Changes to a minibinder against a Parvibaculum PadR regulator

The target was a PadR family transcriptional regulator from Parvibaculum sp., or possibly one domain of it. Its site combined a tyrosine-rich helical surface with a loop and strand bearing positively charged side chains. All complex structures and effects on binding were computed, not measured.

Target sequence: MQVSTLCLGALMLGDSTGYEINKLFEDGLFSHFLDASYGSIYPALTRLTEQGMLTCTAEAQDGRPDKKVYSLTARGKKALREALMSPVSPDKHRSEFIFASIFAAMLPGQRVAELVDAQLANCREDLARIEDALASDIDCSSKRFVLGYGQVVMKASIEYLEKHRQDIEAAASPETAPDGAGIPA

Starting binder, 94 residues: RELSPEEIDAIIKILIEYFEQNGGNFDEETVKEALAKLDSLDLSAEQKEKIANILRKLYKYHKKNGLNEEEAKEFLFLWFEQYFFDEEAREAAQ

Computed backbone of the complex, before any changes:
Amino acid sequence: MQVSTLCLGALMLGDSTGYEINKLFEDGLFSHFLDASYGSIYPALTRLTEQGMLTCTAEAQDGRPDKKVYSLTARGKKALREALMSPVSPDKHRSEFIFASIFAAMLPGQRVAELVDAQLANCREDLARIEDALASDIDCSSKRFVLGYGQVVMKASIEYLEKHRQDIEAAASPETAPDGAGIPA
Amino acid sequence: RELSPEEIDAIIKILIEYFEQNGGNFDEETVKEALAKLDSLDLSAEQKEKIANILRKLYKYHKKNGLNEEEAKEFLFLWFEQYFFDEEAREAAQ
Repeated sequence: MQVSTLCLGALMLGDSTGYEINKLFEDGLFSHFLDASYGSIYPALTRLTEQGMLTCTAEAQDGRPDKKVYSLTARGKKALREALMSPVSPDKHRSEFIFASIFAAMLPGQRVAELVDAQLANCREDLARIEDALASDIDCSSKRFVLGYGQVVMKASIEYLEKHRQDIEAAASPETAPDGAGIPA
Repeated sequence: RELSPEEIDAIIKILIEYFEQNGGNFDEETVKEALAKLDSLDLSAEQKEKIANILRKLYKYHKKNGLNEEEAKEFLFLWFEQYFFDEEAREAAQ
């Protein structure tokens, strides 16, 4: 999905600065959709403004540059809807943890245990954020659907890791690898 | 000459890390250290001077107003927006 479409979506949720949009993709609700960096977001905002999809209002600040607040226009809302009427790409599983786990036989047991511990910590942190958001008074069924979807994924991930961590830790290399040790064929 | 989106992201990440490590103190010595960390990016003297000026503005503003990490991050983004992205937009419009 194009960065311009992601910016339109962020501004559908409310007027925002480029920094606030970046926060949505770093730590917010959108952090799980696509990688959108500050360096890519800002050129998209400039182009969308030039195209009449956004307006930009400058707010004066003492000792700082003017704060640029972007707002979605009716043309921008239409463009977002049209983009979402197109087919979406299937989800892509991108995980350094899964990649490292494929090669667990090359790693000491201590390292494999550390990888599993870190992944569990990340999943539990994400689940806690999702559950905090769900505990708030959400009046939007779409937002509740998205959070619920994420909750199920995080709970399932934690459950699998807790139940099966012994399997991957047992695959780890001893200090002296036996003959034929390594990635199973 | 022009910084790629990836280079700008890398620069901001490094500068934020230095702000965190130095407790928000970006004096002239810390500015020099931060710029030295950017040497791997092969920045021009003009680009380095722009970044140094942003850090001096951050330090002066922080000393007067007391910024937390989030506010300092926003400060950097606003100045990078003005110095690097707005200039690129004007050039592209010509």

Each mutant was made from, and compared with, the best design so far, called the parent.

The first mutant changed binder Ile51 to Ala in helix 3 and Gln82 to Glu in helix 4. Ile51 had no steady target contact, while Gln82 rested against target Pro65. The predicted verdict was neutral for binding, and the parent stayed. Ala51 remained off the interface and Glu82 still met Pro65, probably because Glu and Gln are similar in shape.

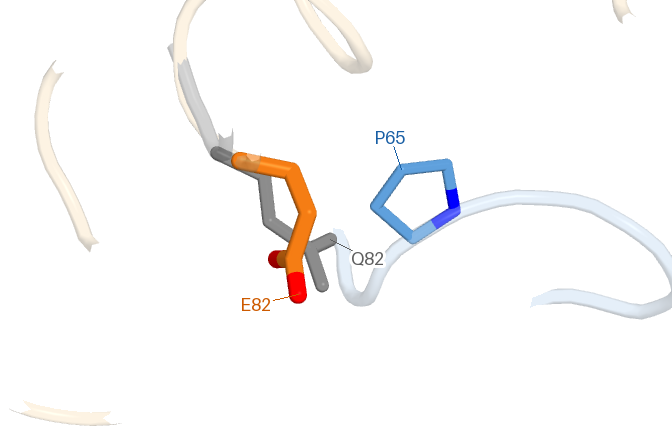
Binder Gln82 to Glu beside target Pro65, with the old side chain gray, the new one orange and the target residue blue. Throughout, dashed lines are the polar contacts of just the one model drawn; the text goes by what most predictions agree on, which may be fewer bonds.

Binder Ile8 to Val in helix 1 came with Glu74 to Lys and Phe85 to Leu in helix 4. On the target, Ile8 had touched Tyr38, Glu74 had touched Tyr19, and Phe85 had met Tyr38, Tyr42 and Pro43. With these changes included, the binder was expected to fall far short of the parent, which was kept. No reliable binding arrangement emerged. Shrinking two hydrophobic neighbours of Tyr38 may have loosened the fit, but no change was isolated.

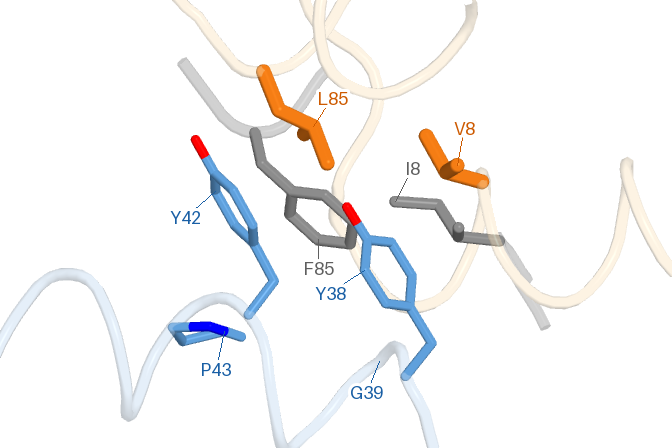
Binder Phe85 to Leu and Ile8 to Val, with target Tyr38, Gly39, Tyr42 and Pro43.

Binder Glu81 to Leu replaced a helix 4 residue that had lain against target Tyr42 and Lys68 and hydrogen bonded to target Tyr70. The computed outcome for binding was a decline, and the change was dropped. The mutant could not be placed with confidence. A leucine side chain offers neither charge nor hydrogen bonds, so it probably suited these hydroxyl and amine groups poorly.

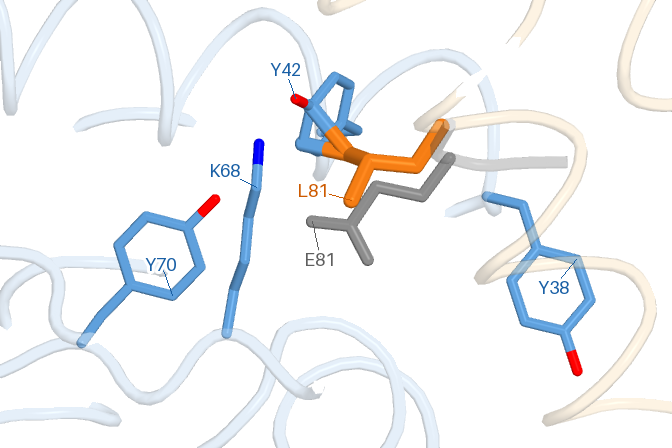
Binder Glu81 to Leu among target Tyr38, Tyr42, Lys68 and Tyr70.

Binder Leu78 to Glu altered a helix 4 residue that had touched Pro65 in the target loop. For this mutant, predicted binding improved, and it became the parent. Glu78 kept that contact while adding a hydrogen bond to target Gln61 and a salt bridge to target Arg64. Binder Glu70 also gained a backbone hydrogen bond to target Tyr19. The glutamate's carbon stem apparently preserved the packing while its acidic tip engaged polar partners that leucine could not.

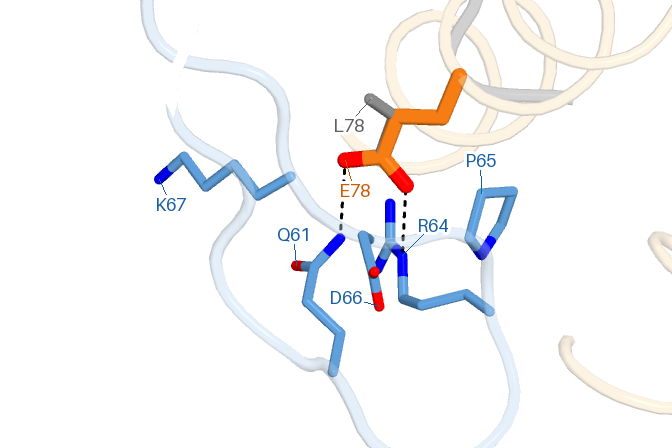
Binder Leu78 to Glu, with target Gln61, Arg64, Pro65, Asp66 and Lys67.

Binder Ile51 to Ala, away from the interface, was paired with Phe80 to Tyr in helix 4, where the ring had touched target Tyr38. As modelled, the binder held the target less firmly, and neither change was kept. Neither new residue made steady contact, and Tyr38 also lost its hydrogen bond with the backbone of binder Phe77 and its contact with binder Phe85. Phe77 now reached target Tyr42. The added hydroxyl may have disturbed this aromatic cluster, though it was not tested alone.

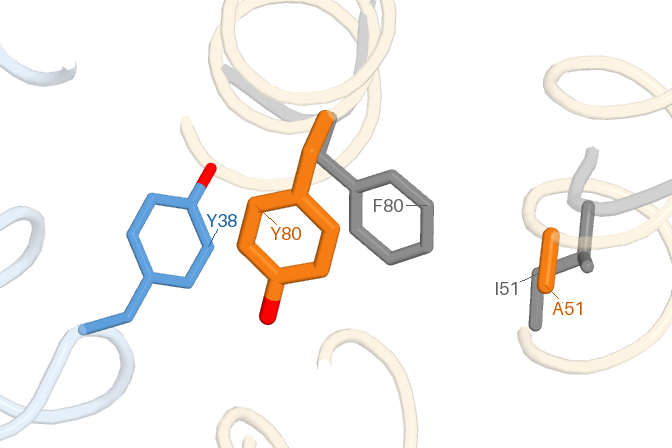
Binder Phe80 to Tyr and Ile51 to Ala, with target Tyr38.

Binder Asp42 to Gly affected a loop residue with no lasting target contact. Predicted affinity was essentially unaltered, and the parent stayed. Gly42 made no steady contact either, which probably explained the indifference.

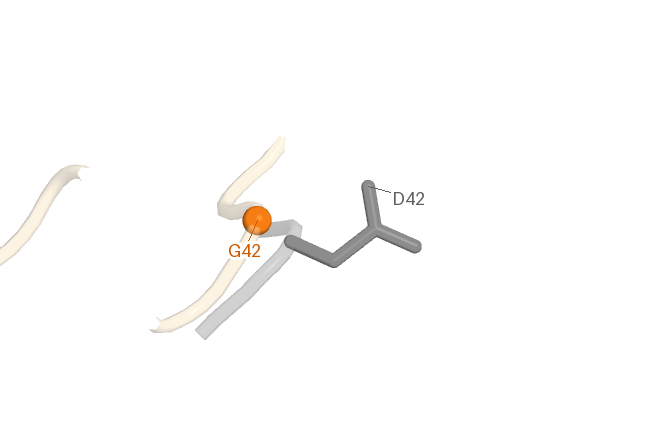
Binder Asp42 to Gly, with no target residue near enough to draw.

The next mutant combined binder Pro5 to Ala and Asp9 to Leu in helix 1 with Glu78 to Asp. Pro5 had touched target Gly39, and Asp9 had hydrogen bonded to target Ser37 and the backbone of Tyr38 and Gly39. Glu78 had engaged target Gln61, Arg64 and Pro65. The predicted verdict was strongly destabilizing for binding, and the mutant was discarded. Its placement was uncertain. Leucine could not reproduce the side-chain bonds of Asp9, and the shorter Asp78 may have lacked reach, but these effects could not be separated.

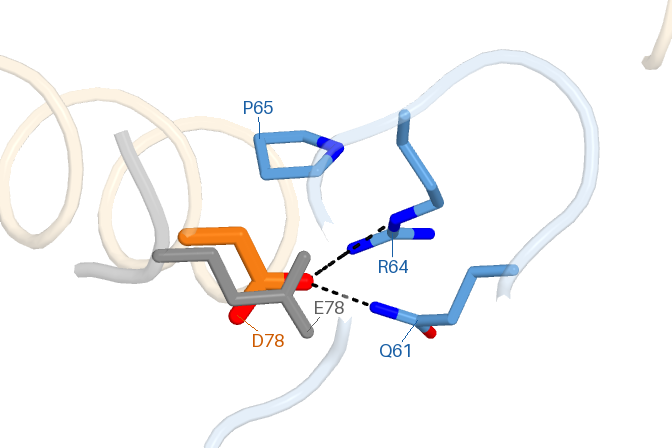
Binder Glu78 to Asp, with target Gln61, Arg64 and Pro65.

Binder Ile12 to Val, Glu78 to Val and Ala89 to Tyr followed. Ile12 in helix 1 had touched target Tyr38, Glu78 had bonded to the target loop, and Ala89 in helix 4 had no steady partner. Carrying these changes, the binder was expected to underperform the parent, which stayed. Val78 retained only target Pro65, and neither Val12 nor Tyr89 made steady contact. Binder Phe75 and Phe85 also let go of target Arg64 and Tyr38, respectively. Lost polar bonds and thinner packing could both have contributed.

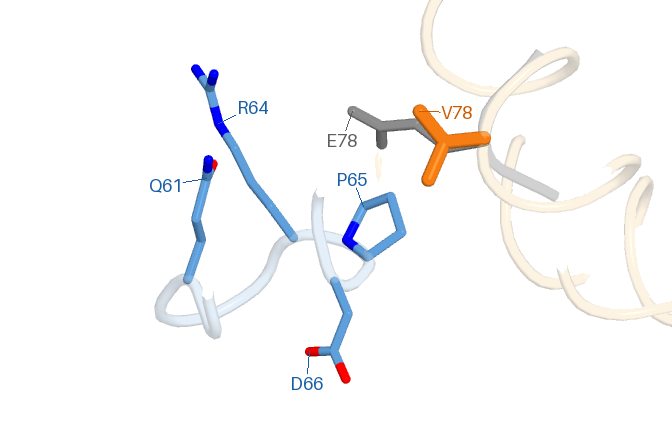
Binder Glu78 to Val, with target Gln61, Arg64, Pro65 and Asp66.

Binder Ala92 to Glu changed a residue at the end of helix 4 that had no steady target contact. The computed outcome for binding was no appreciable change, so alanine remained. Glu92 found no partner, presumably lying too far from the site.

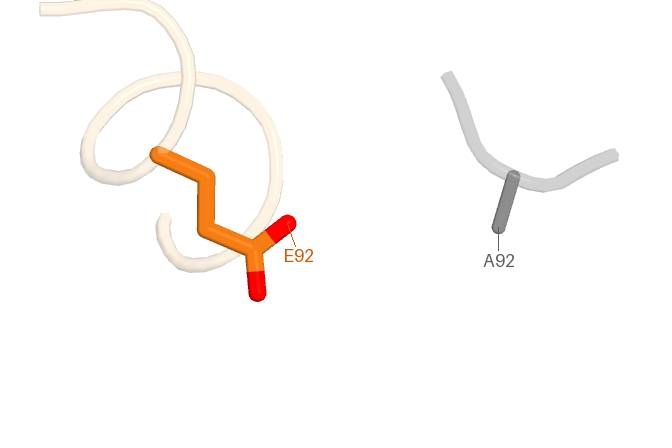
Binder Ala92 to Glu, with the old binder laid onto the new pose and no target residue near enough to draw.

Binder Ile8 to Val, Tyr61 to Trp and Glu81 to Lys came together. In this parent, Ile8 had touched target Tyr38 and Gly39, Tyr61 in helix 3 had met target Gly63 and Arg64, and Glu81 had engaged target Tyr42 and Tyr70. Predicted binding deteriorated, and the changes were dropped. Val8 and Trp61 kept the old contacts, with Trp61 adding target Asp62. Lys81 still touched Tyr42 but lost the hydrogen bond to Tyr70 and sat near target Lys68. Repulsion between the lysines was a plausible cause, though not an isolated one.

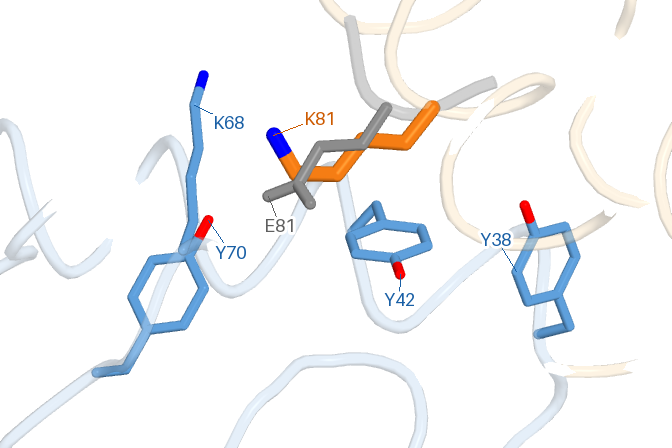
Binder Glu81 to Lys among target Tyr38, Tyr42, Lys68 and Tyr70.

Binder Phe75 to Tyr added a hydroxyl to a helix 4 ring lying against target Arg64. The modelled binder held the target about as firmly, and the parent stayed. Tyr75 made the same contact, suggesting that either ring served.

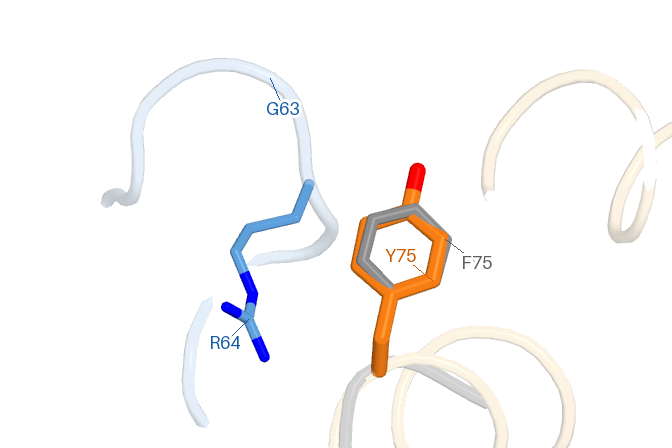
Binder Phe75 to Tyr, with target Gly63 and Arg64.

Binder Glu74 to Lys and Trp79 to Gly both fell in helix 4. Glu74 had touched target Tyr19, and Trp79 had covered target Arg64 and Pro65. Predicted affinity improved, and this mutant became the parent. Lys74 still met Tyr19, while Gly79 only grazed Pro65. Binder Phe75 now reached Pro65, and binder Gln82 contacted target Asp66 and hydrogen bonded to its backbone. Binder Asp9 lost its bond to the target Tyr38 backbone, and Tyr19 lost its backbone bond from binder Glu70 and its contact with binder Lys73. Removing the bulky tryptophan may have let the target loop settle differently, but neither change could be credited alone.

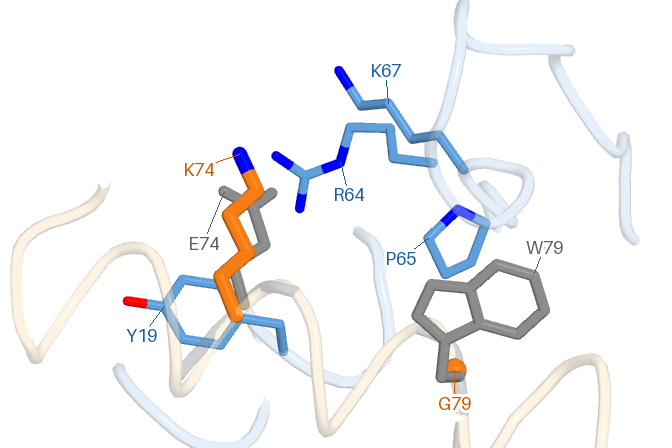
Binder Glu74 to Lys and Trp79 to Gly, with target Tyr19, Arg64, Pro65 and Lys67.

Binder Ile8 to Ala, Lys74 to Pro and Glu81 to Val came next. On the target, Ile8 had touched Gly39, Lys74 had touched Tyr19, and Glu81 had engaged Tyr42, Lys68 and Tyr70. The predicted verdict was strongly destabilizing for binding, and the parent stayed. Ala8 scarcely reached Gly39, Pro74 still met Tyr19, and Val81 kept only packing against Tyr42. Binder Asp9 regained its bond to target Tyr38, but binder Pro5 left target Ser40, and binder Glu70 lost its bonds to target Tyr19 and Lys23. Proline may have distorted helix 4, compounding the loss of the acid at position 81.

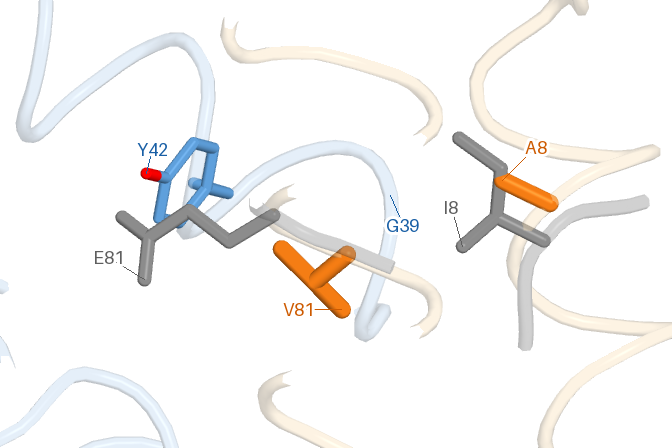
Binder Glu81 to Val and Ile8 to Ala near target Gly39 and Tyr42, with the old binder laid onto the new pose.

Another mutant carried binder Pro5 to Leu, Ile8 to Gln and Phe77 to Val. Pro5 had touched target Gly39 and Ser40, and Ile8 had also met Gly39. Phe77 in helix 4 had contacted target Tyr19, Asn22 and Tyr38, its backbone bonding to Tyr38. With these changes included, the binder was expected to trail far behind the parent, and none was kept. No dependable complex emerged, so contacts could not explain the result.

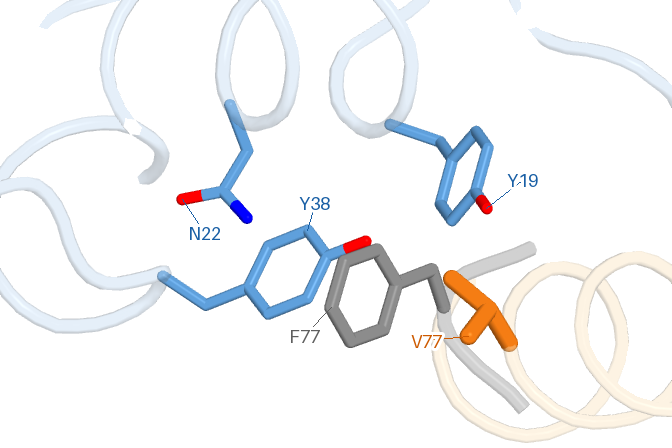
Binder Phe77 to Val, with target Tyr19, Asn22 and Tyr38.

Binder Ile12 to Leu, Phe77 to Ile and Arg90 to Lys were then combined. Ile12 had touched target Tyr38, Phe77 had spanned target Tyr19, Asn22 and Tyr38, and Arg90 in helix 4 had no steady partner. The computed outcome for binding was a large improvement, and all were kept. Leu12 still met Tyr38 and Lys90 remained free. Ile77 held both tyrosines but gave up Asn22 and the backbone bond. Binder Glu81 shifted its hydrogen bond from target Tyr70 to Tyr38 and packed there too. Binder Glu78 added target Lys67, while binder Gln82 left target Pro65. Repacking around Tyr38 seemed the likeliest explanation, though the changes were not separated.

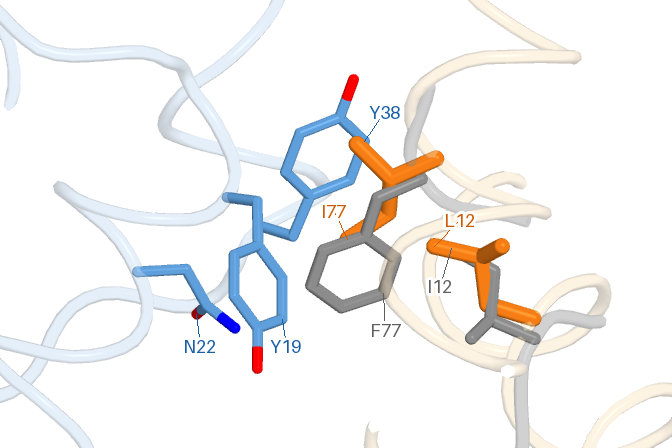
Binder Phe77 to Ile and Ile12 to Leu, with target Tyr19, Asn22 and Tyr38.

This mutant was the best overall, with a confidently modelled interface and predicted binding far better than at the start. It carried Ile12 to Leu, Glu74 to Lys, Phe77 to Ile, Leu78 to Glu, Trp79 to Gly and Arg90 to Lys.

Final binder: RELSPEEIDAILKILIEYFEQNGGNFDEETVKEALAKLDSLDLSAEQKEKIANILRKLYKYHKKNGLNEEEAKKFLIEGFEQYFFDEEAKEAAQ

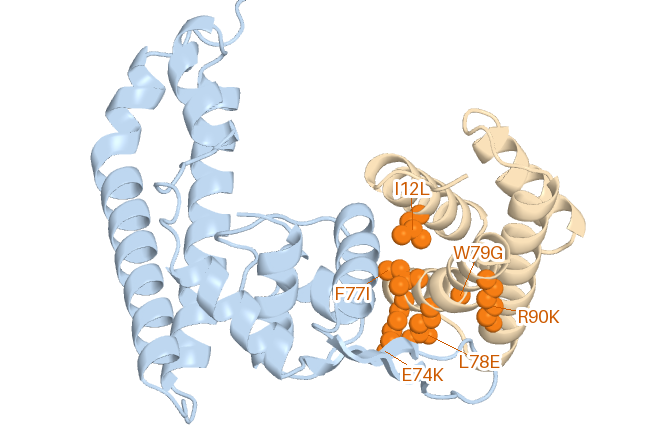
The whole final complex, with the target pale blue, the binder pale orange and side chains that differ from the start as orange spheres.

The predictions favored an interface carried by binder helices 1 and 4, with acids facing the target's basic residues. The clearest cases were binder Glu78 beside target Gln61 and Arg64, and binder Glu81 among target Tyr38, Tyr42 and Lys68. Binder Glu70, Lys73 and Asp86 supplied further salt bridges to target Lys23, Glu26 and Lys68, respectively.

They also favored substantial hydrophobic side chains at binder positions 8, 12 and 77 around target Tyr38, with no ring required at 77. The best design retained Pro5 and a hydrogen bonding Asp9 near target Gly39, Phe85 against target Tyr42, and rings at binder positions 61 and 75 against the target loop, while position 79 needed no bulk. Predicted binding fell whenever binder Glu78 or Glu81 was replaced. On the weaker evidence of combined changes, the predictions also argued against trimming the packing around target Tyr38, adding a hydroxyl to binder Phe80, removing binder Asp9 or putting proline within helix 4.